A glutamine sits on a strand of the target, an ester cyclase from unclassified Chloroflexota, with threonines on one side of it and a run of valine, leucine and prolines on the other. An 84-residue minibinder lies against this stretch and the target helices nearby.

Target sequence: MGKYEAASRKFADTFNKHDLDGLAKLYAEDAVAYDPMYPEPLRGREAIRKDAAGFFRGFPDIRMEVITTLEKDDLNGADEIRMTGTQTGPLETPTGQVLPPTNKRVEMRGSGFARLNERGEIVEERRYYDVATLLRQLGITPEMAEEPAGVKR

Starting binder: SGLEGYGIFDQFLGLMKPIIDKLFGDDDSDDDVDVEELDRNPGYAEFLRNYARYILANPDKYSEVSLRKARRQLRQLEEWFASR

Structure prediction before any mutation:
């Protein structure tokens, strides 16, 4: 088993235990994660940890399944994943806003590319998934993202 | 701030903030949900109901004004859903 595949399995196992500290330590201290949910990448363990903490809080039953792992070499590869969970908790933003529990189940497919350092830590991660599908599964439609025209005194 | 990991949820909630503040805020506003808007946007009705329920489930995080408004709005939203 190559180093990348072993790291991918360890990541999934750690994620599925909701081991937040263990998950953060799988990243290099100055790691960068690109995620379509965010306009700027997540930089450093603290930012990556905060993102994961919010997601575990919003989806206390979230699970990750690795469908396929493709190794380019020992330190570089890609994974196809499936994420499932139900939003029974709030999703809180860094600005203090809240998306209340929707109690809706989500099933998301996605992929990611990662580069590891020689210690096996993730130094760069690029995440790909359909944000519009996630929003729709949570009951958030494009019309709601537009300014509601009819709310007046 | 809109710069700190400004995610799609921050963008959505930012657009909804004026409505949330009007219906659930700490002011003495008497605004009610607009039934015609609910009819056009059932997802909007569901979002507001979830928000009202969240406020009432977290009374230590909200003022008595906001709690009173949430009870008022939830009653109207539940009636709207029951009529569907």
């Amino acid at each position: 088993m190559g180093k990348y595949e072993a790291a991918s399995r360890k990541f999934a196992d750690t994620f599925n235990k909701h081991d937040l500290d263990g998950l953060a330590k799988l990243y290099a201290e100055d790691a960068v994660a690109y995620d379509p949910m965010y306009p700027e990448p997540l930089r450093g363990r603290e930012a990556i940890r905060k993102d994961a903490a919010g997601f575990f809080r919003g989806f206390p039953d979230i699970r990750m399944e690795v469908i396929t792992t493709l190794e380019k070499d020992d330190l570089n590869g890609a994974d196809e994943i499936r994420m499932t969970g139900t939003q029974t908790g709030p999703l809180e933003t860094p600005t203090g806003q809240v998306l209340p529990p929707t109690n809706k189940r989500v099933e998301m497919r996605g992929s990611g590319f990662a580069r590891l350092n020689e210690r096996g830590e993730i130094v760069e991660e690029r995440r790909y998934y359909d944000v519009a599908t996630l929003l729709r599964q949570l009951g958030i439609t494009p019309e709601m993202a537009e300014e509601p025209a009819g709310v007046k005194r | 701030s809109g710069l700190e990991g400004y995610g799609i949820f921050d963008q959505f909630l930012g657009l909804m903030k004026p409505i949330i503040d009007k219906l659930f805020g700490d002011d003495d506003s008497d605004d009610d949900v607009d039934v015609e808007e609910l009819d056009r946007n059932p997802g909007y009705a569901e979002f507001l109901r979830n928000y009202a329920r969240y406020i009432l489930a977290n009374p230590d995080k909200y003022s008595e004004v906001s709690l009173r408004k949430a009870r008022r709005q939830l009653r109207q939203l539940e009636e709207w859903f029951a009529s569907r």

None of these binders has been made or tested, and all structures and binding effects are computed.

That glutamine is the target's Q97. At the start, the binder's first helix sets L13 against it, hydrogen bonds through D10 to target T93 and T95, and rests I8, F9 and F12 on nonpolar side chains. The third helix lays F47, Y51 and Y54 along target V98 to P101, while its E46 forms a salt bridge with target K104. Each trial alters the parent, meaning the best design so far.

If F9L were the only difference from the starting design, would binding remain the same? No, it is predicted to increase. In the first helix, the phenylalanine touches target M37, L91, L99, L135 and L138, whereas the leucine meets target T93 and L135. Meanwhile binder D10 gains hydrogen bonds to target Q97, and binder F12 reaches target A145. The smaller side chain may let the helix settle in a way that serves its neighbors. F9L is carried forward.

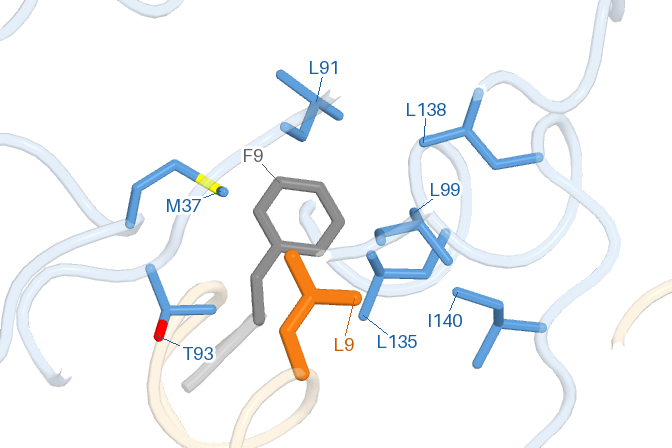
F9L, with the old side chain gray, the new one orange, and target residues including M37, T93, L99 and L135 blue. The close-ups each come from a single predicted structure, whose polar contacts are dashed; the text follows the consensus of the predictions, so the two can differ.

Is the K22W variant a stronger binder than the parent? No, it is modelled as weaker. The lysine, in the first helix, has no lasting contact with the target. Tryptophan reaches V151, K152 and R153 at the target's tail, while binder L15 loses target E146. A chain end is often mobile, so leaning on it may repay little. The lysine stays.

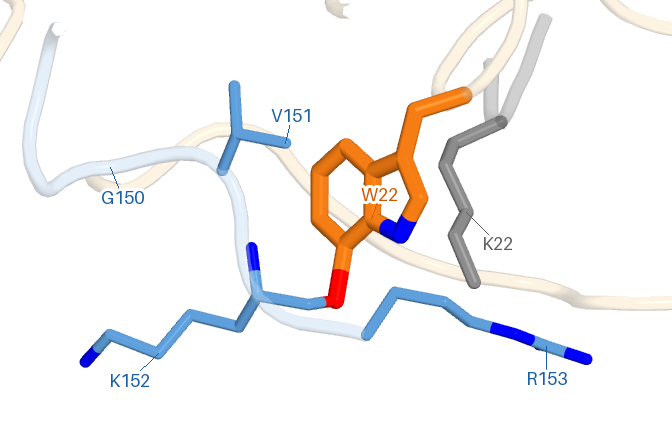
K22W beside target G150, V151, K152 and R153.

Would swapping the parent for a variant with L13Y, E37N and Y54I improve our hit against the target? No, the prediction is a large setback. In the parent, L13 rests on target Q97 and V98, Y54 covers target P90, V98, P100 and P101, and E37 has no consistent partner. The variant cannot be placed reliably, so its contacts are unknown. Enlarging one interface side chain while shrinking another may spoil the fit, but no single substitution can be blamed.

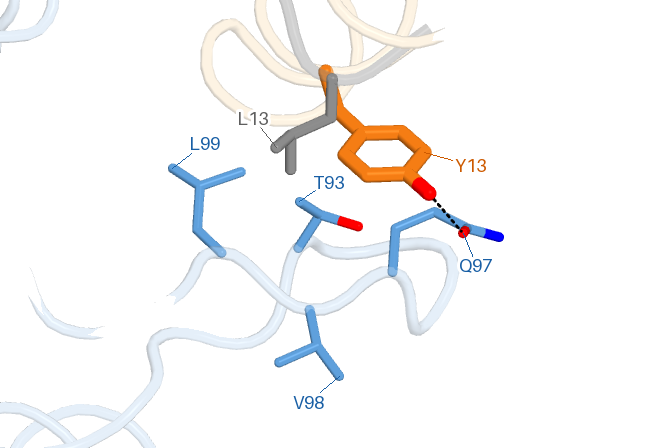
L13Y with target T93, Q97, V98 and L99.

Does L13T improve complementarity at the interface? No, computed binding worsens. Threonine keeps target Q97 but trades target V98 for T93, and binder D10 loses its hydrogen bonds to target T93 and T95. New contacts from binder Y6 to target P39, and from binder F47 and N50 to target P100, do not compensate. Leucine's longer nonpolar side chain probably holds the helix where D10 can bond, and it is retained.

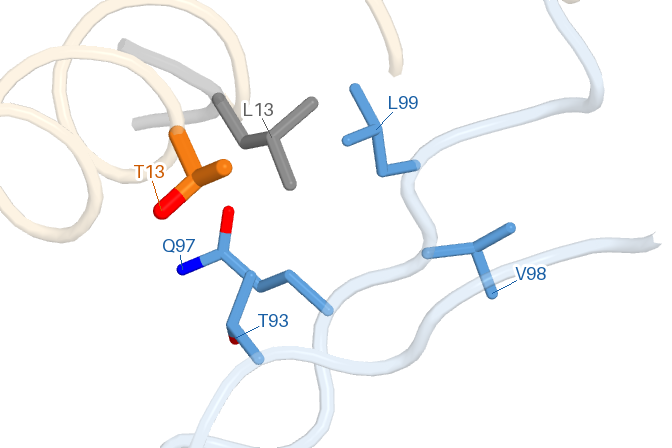
L13T with target T93, Q97, V98 and L99.

Would the Y6R variant bind the target less well than the parent? No, it is expected to bind about as well. From the loop before the first helix, Y6 makes a backbone-to-backbone hydrogen bond with target M37 and touches target M37, Y38, T93 and P94. Arginine only grazes target P39. The tyrosine's contacts look substantial but apparently add little. The parent is unchanged.

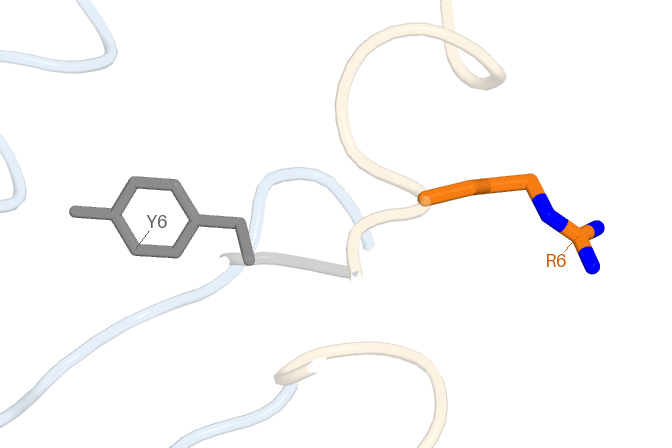
Y6R, with the old binder laid onto the new pose and no target residue near enough to draw.

Would N50I hurt the binder's grip on the target? Yes, it is predicted to weaken binding. The asparagine, in the third helix, skims target P100, P101 and T102. Isoleucine sits more firmly against P100 and T102, but binder L9, L15 and Y54 lose target L135, E146 and P90, respectively. A branched nonpolar group here may shift the binder at the expense of other contacts, and N50 stays.

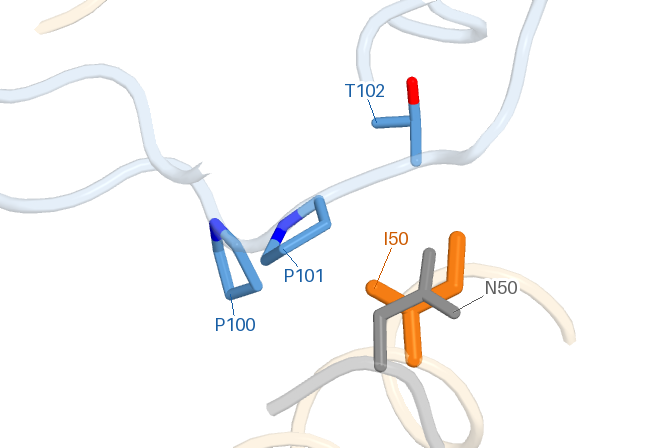
N50I beside target P100, P101 and T102.

If Y44F were the only change to the parent, would binding remain the same? Yes, about the same in the prediction. This third-helix tyrosine hydrogen bonds to the backbone of target M144 and lies against target M144 and E147. Phenylalanine lacks the hydroxyl and only brushes M144. The lost bond seems to be worth little, perhaps because water can replace it. The substitution is not kept.

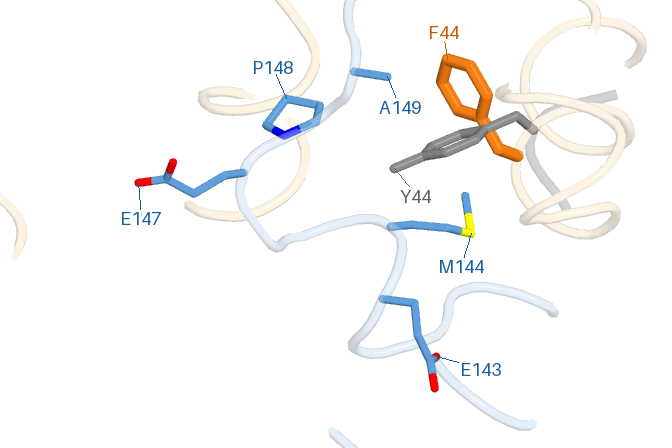
Y44F with target E143, M144, E147, P148 and A149.

Is the G43I variant a stronger binder than the parent? No, the two are computed to be roughly equivalent. Glycine in the third helix scarcely reaches target M144, while isoleucine rests against it, and binder Q11 gains target A145. Added nonpolar contact might be expected to help, so the contacts do not explain the tie. Glycine remains.

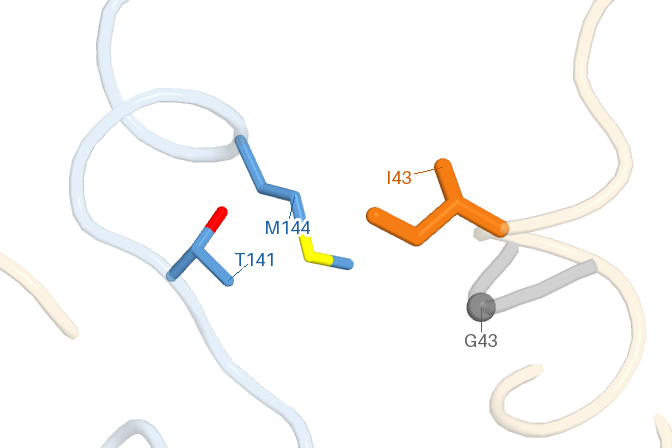
G43I near target T141 and M144.

Would replacing the parent with the I8P variant improve our hit? Yes, it is a predicted improvement. Isoleucine touches target L135, whereas proline fits against target M37 and V131. Binder F47 regains target M144, although binder L9 loses target L135. Proline is often tolerated near the start of a helix, and here its ring may both stiffen the backbone and suit the nonpolar patch. The parent now carries F9L and I8P.

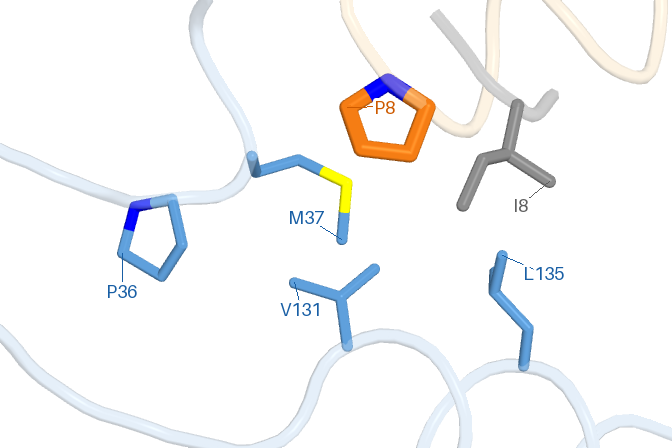
I8P with target P36, M37, V131 and L135.

Do D10P, N41M and Y54L together improve complementarity with the target? No, modelled binding worsens greatly. Binder D10 hydrogen bonds to target T93, T95 and Q97, and proline keeps only the backbone bond to Q97. Binder L54 holds target P100 but gives up the tyrosine's contacts with target P90, V98 and P101. Binder M41 lies closer against target E143 and M144 than the asparagine does. The lost polar bonds and aromatic surface are plausible causes, though this trial cannot separate the substitutions. None is kept.

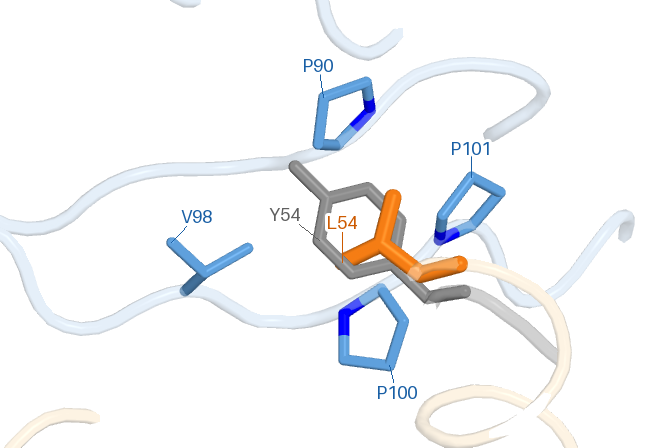
Y54L with target P90, V98, P100 and P101.

Would the G14S variant bind less well than the parent? No, about as well, by prediction. In the first helix, serine preserves glycine's backbone hydrogen bond to target Q97 and adds one from its hydroxyl. An exposed hydrogen bond competes with water, which may explain why it brings no clear benefit. The parent stands.

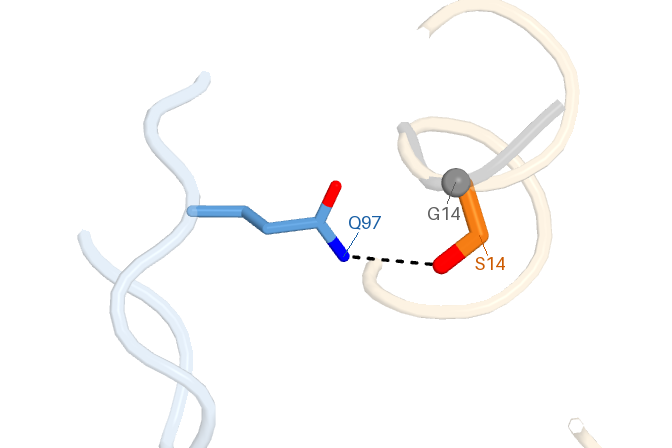
G14S beside target Q97.

Would E4Q, L13D and F47E together hurt the binder's grip? Yes, they are expected to weaken binding severely. In the parent, L13 lies along target Q97, V98 and L99, F47 spans target L99 and M144, and E4 only grazes target P39. No trustworthy arrangement emerges for the variant. Putting carboxylates against largely nonpolar surface is probably costly, since they must shed water without finding a countercharge, but the individual effects are unresolved. All three are set aside.

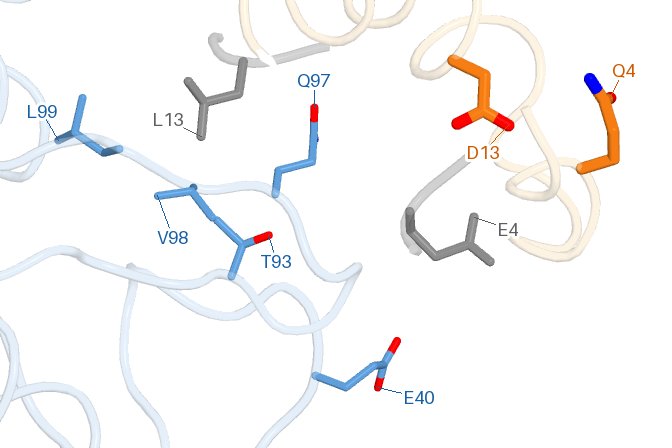
L13D and E4Q, with the variant laid onto the earlier design's pose, near target E40, T93, Q97, V98 and L99.

If Y6D, F47Y and N50L were the only differences from the parent, would binding remain the same? No, it is predicted to fall sharply. Binder position 6 trades target T95 for a glancing contact with P39. Binder Y47 keeps target L99 and M144, L50 settles on target T102, and D10 fits less closely against target T95. A hydroxyl between nonpolar side chains could be costly, and leucine may repeat the difficulty of N50I, but these modest contact changes do not explain so large a drop. The parent is retained.

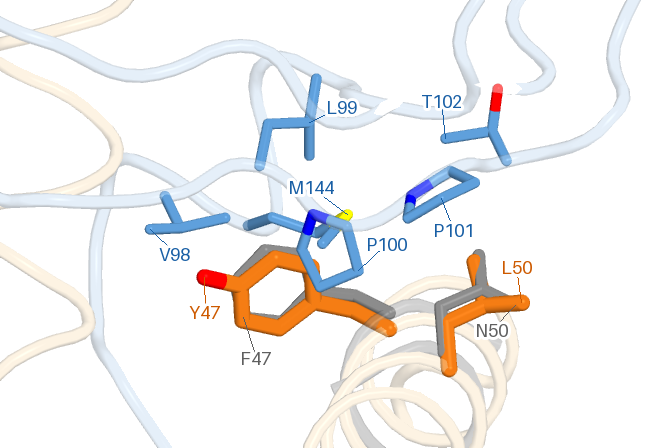
F47Y and N50L with target residues including L99, P100, T102 and M144.

Is the Y6V variant a stronger binder than the parent? No, it is modelled as equivalent. In this parent, Y6 rests on target T95, and valine merely skims target P39 and T95. Binder D10 gains a hydrogen bond to the backbone of target T95, while binder Y54 loses target P101. These small shifts may cancel, and valine is not adopted.

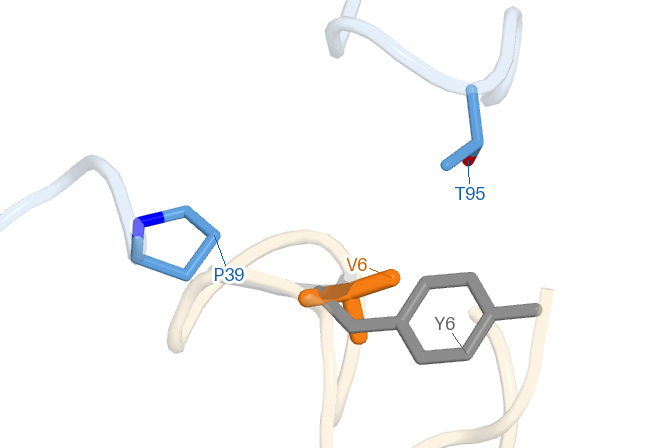
Y6V near target P39 and T95.

Would swapping the parent for the Y6M variant improve our hit? No, the computed change is a lateral one. Methionine exchanges the tyrosine's hold on target T95 for light contact with target P39, T95 and Q97, and binder Y54 again loses target P101. With arginine, valine and methionine all tolerated, this loop position appears undemanding. The parent stays as it is.

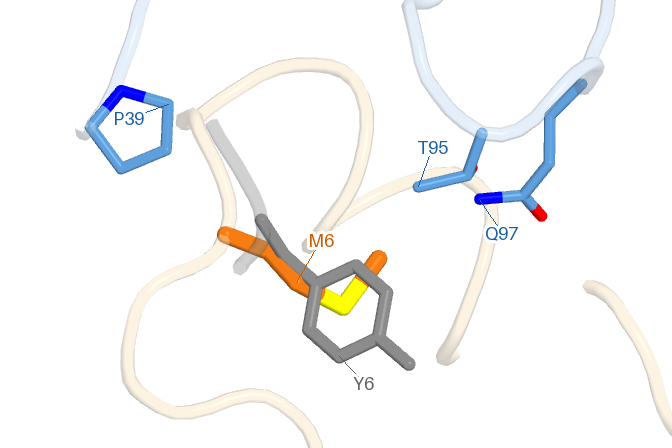
Y6M near target P39, T95 and Q97.

Do Y6M, G14S and Y44L together improve complementarity at the interface? Yes, predicted binding improves. Binder M6 leaves target T95 and grazes P39, S14 adds a side-chain hydrogen bond to target Q97, and L44 brushes target M144 much as the tyrosine does in this parent. Binder D10 gains a bond to the backbone of target T95, while Y54 loses target P101. Y6M and G14S are each neutral alone and Y44L is not tried alone, so the gain could come from the leucine or from the combination. All three pass into the parent.

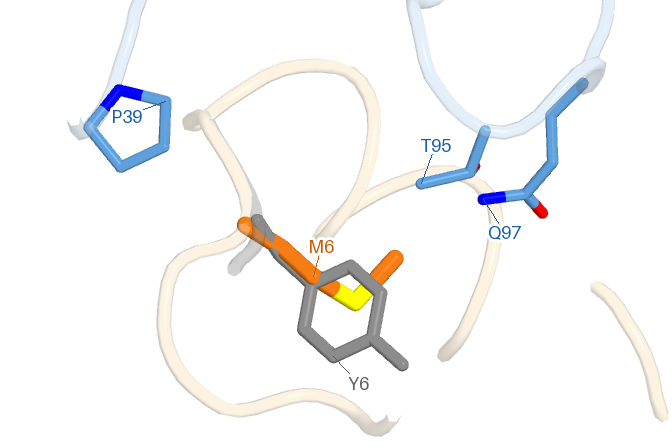
Y6M with target P39, T95 and Q97.

Would the N50Y variant bind the target less well than the parent? Yes, less well, according to the prediction. Where asparagine lightly touches target P100, P101 and T102, tyrosine presses on T102 and hydrogen bonds to its backbone. Binder N41 loses target M144. Taken with N50I, this suggests that a small polar residue suits this edge better than a bulkier one, even one that adds a bond. N50 is kept.

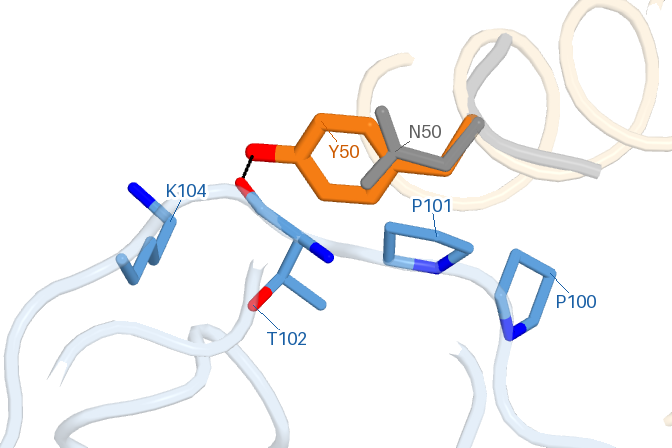
N50Y with target P100, P101, T102 and K104.

Would E37L hurt the binder's grip on the target? No, binding is expected to hold steady. In the second helix, glutamate touches target P148, and leucine touches target E147 instead. Binder R40 gains a salt bridge to E147, while binder N41 loses target M144. The exchange appears to be an even one, and the glutamate stays.

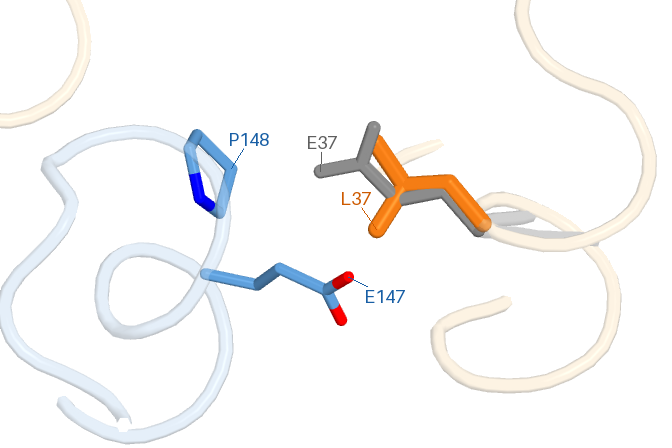
E37L beside target E147 and P148.

If R40K were the only difference from the parent, would binding remain the same? Yes, it is computed to stay about level. This second-helix arginine just reaches target P148, and lysine just reaches target E147. The charge is conserved and neither side chain engages closely, which probably accounts for the result. Arginine is retained.

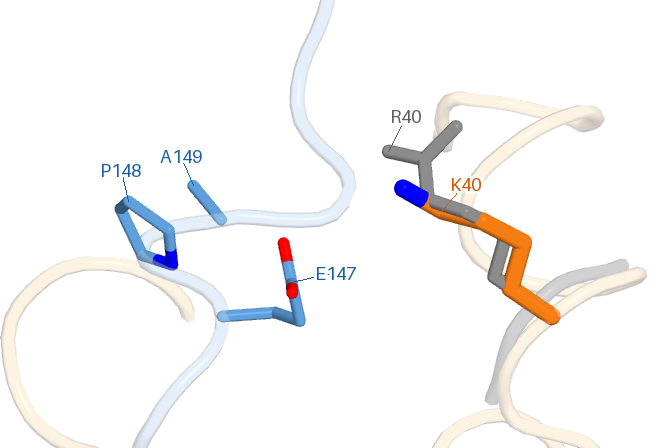
R40K near target E147, P148 and A149.

The best design overall carries Y6M, I8P, F9L, G14S and Y44L. It is predicted to bind far better than the start, and its interface is modelled with confidence.

Final binder: SGLEGMGPLDQFLSLMKPIIDKLFGDDDSDDDVDVEELDRNPGLAEFLRNYARYILANPDKYSEVSLRKARRQLRQLEEWFASR

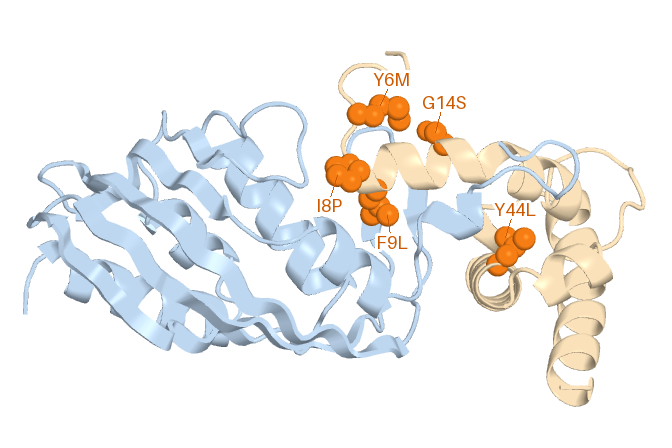
The whole final complex, with the target pale blue, the binder pale orange, and side chains that differ from the start as orange spheres.

The predictions favor a first helix that begins with compact nonpolar side chains: proline at 8 against target M37 and V131, and leucine at 9 against target T93 and L99. Aspartate at 10 supplies hydrogen bonds to target T93, T95 and Q97, while leucine at 13 covers target Q97 to L99. Binder F12, never varied, lies on target I140, M144 and A145. From the third helix, the favored design sets F47 between target L99 and M144, puts Y51 and Y54 on the surface around target P100, and pairs E46 with target K104, though no trial isolates their contributions.

Binder positions 6, 14, 37, 40, 43 and 44 tolerate the single substitutions tried, and M6, S14 and L44 are favored as a set. The predictions argue against threonine at 13, tryptophan at 22, and bulkier replacements for asparagine at 50. With less certainty, because the evidence comes from combined substitutions, they also argue against removing the aspartate at 10, shrinking the aromatic side chain at 54, or placing a negative charge at 13 or 47, where the target offers mainly nonpolar surface.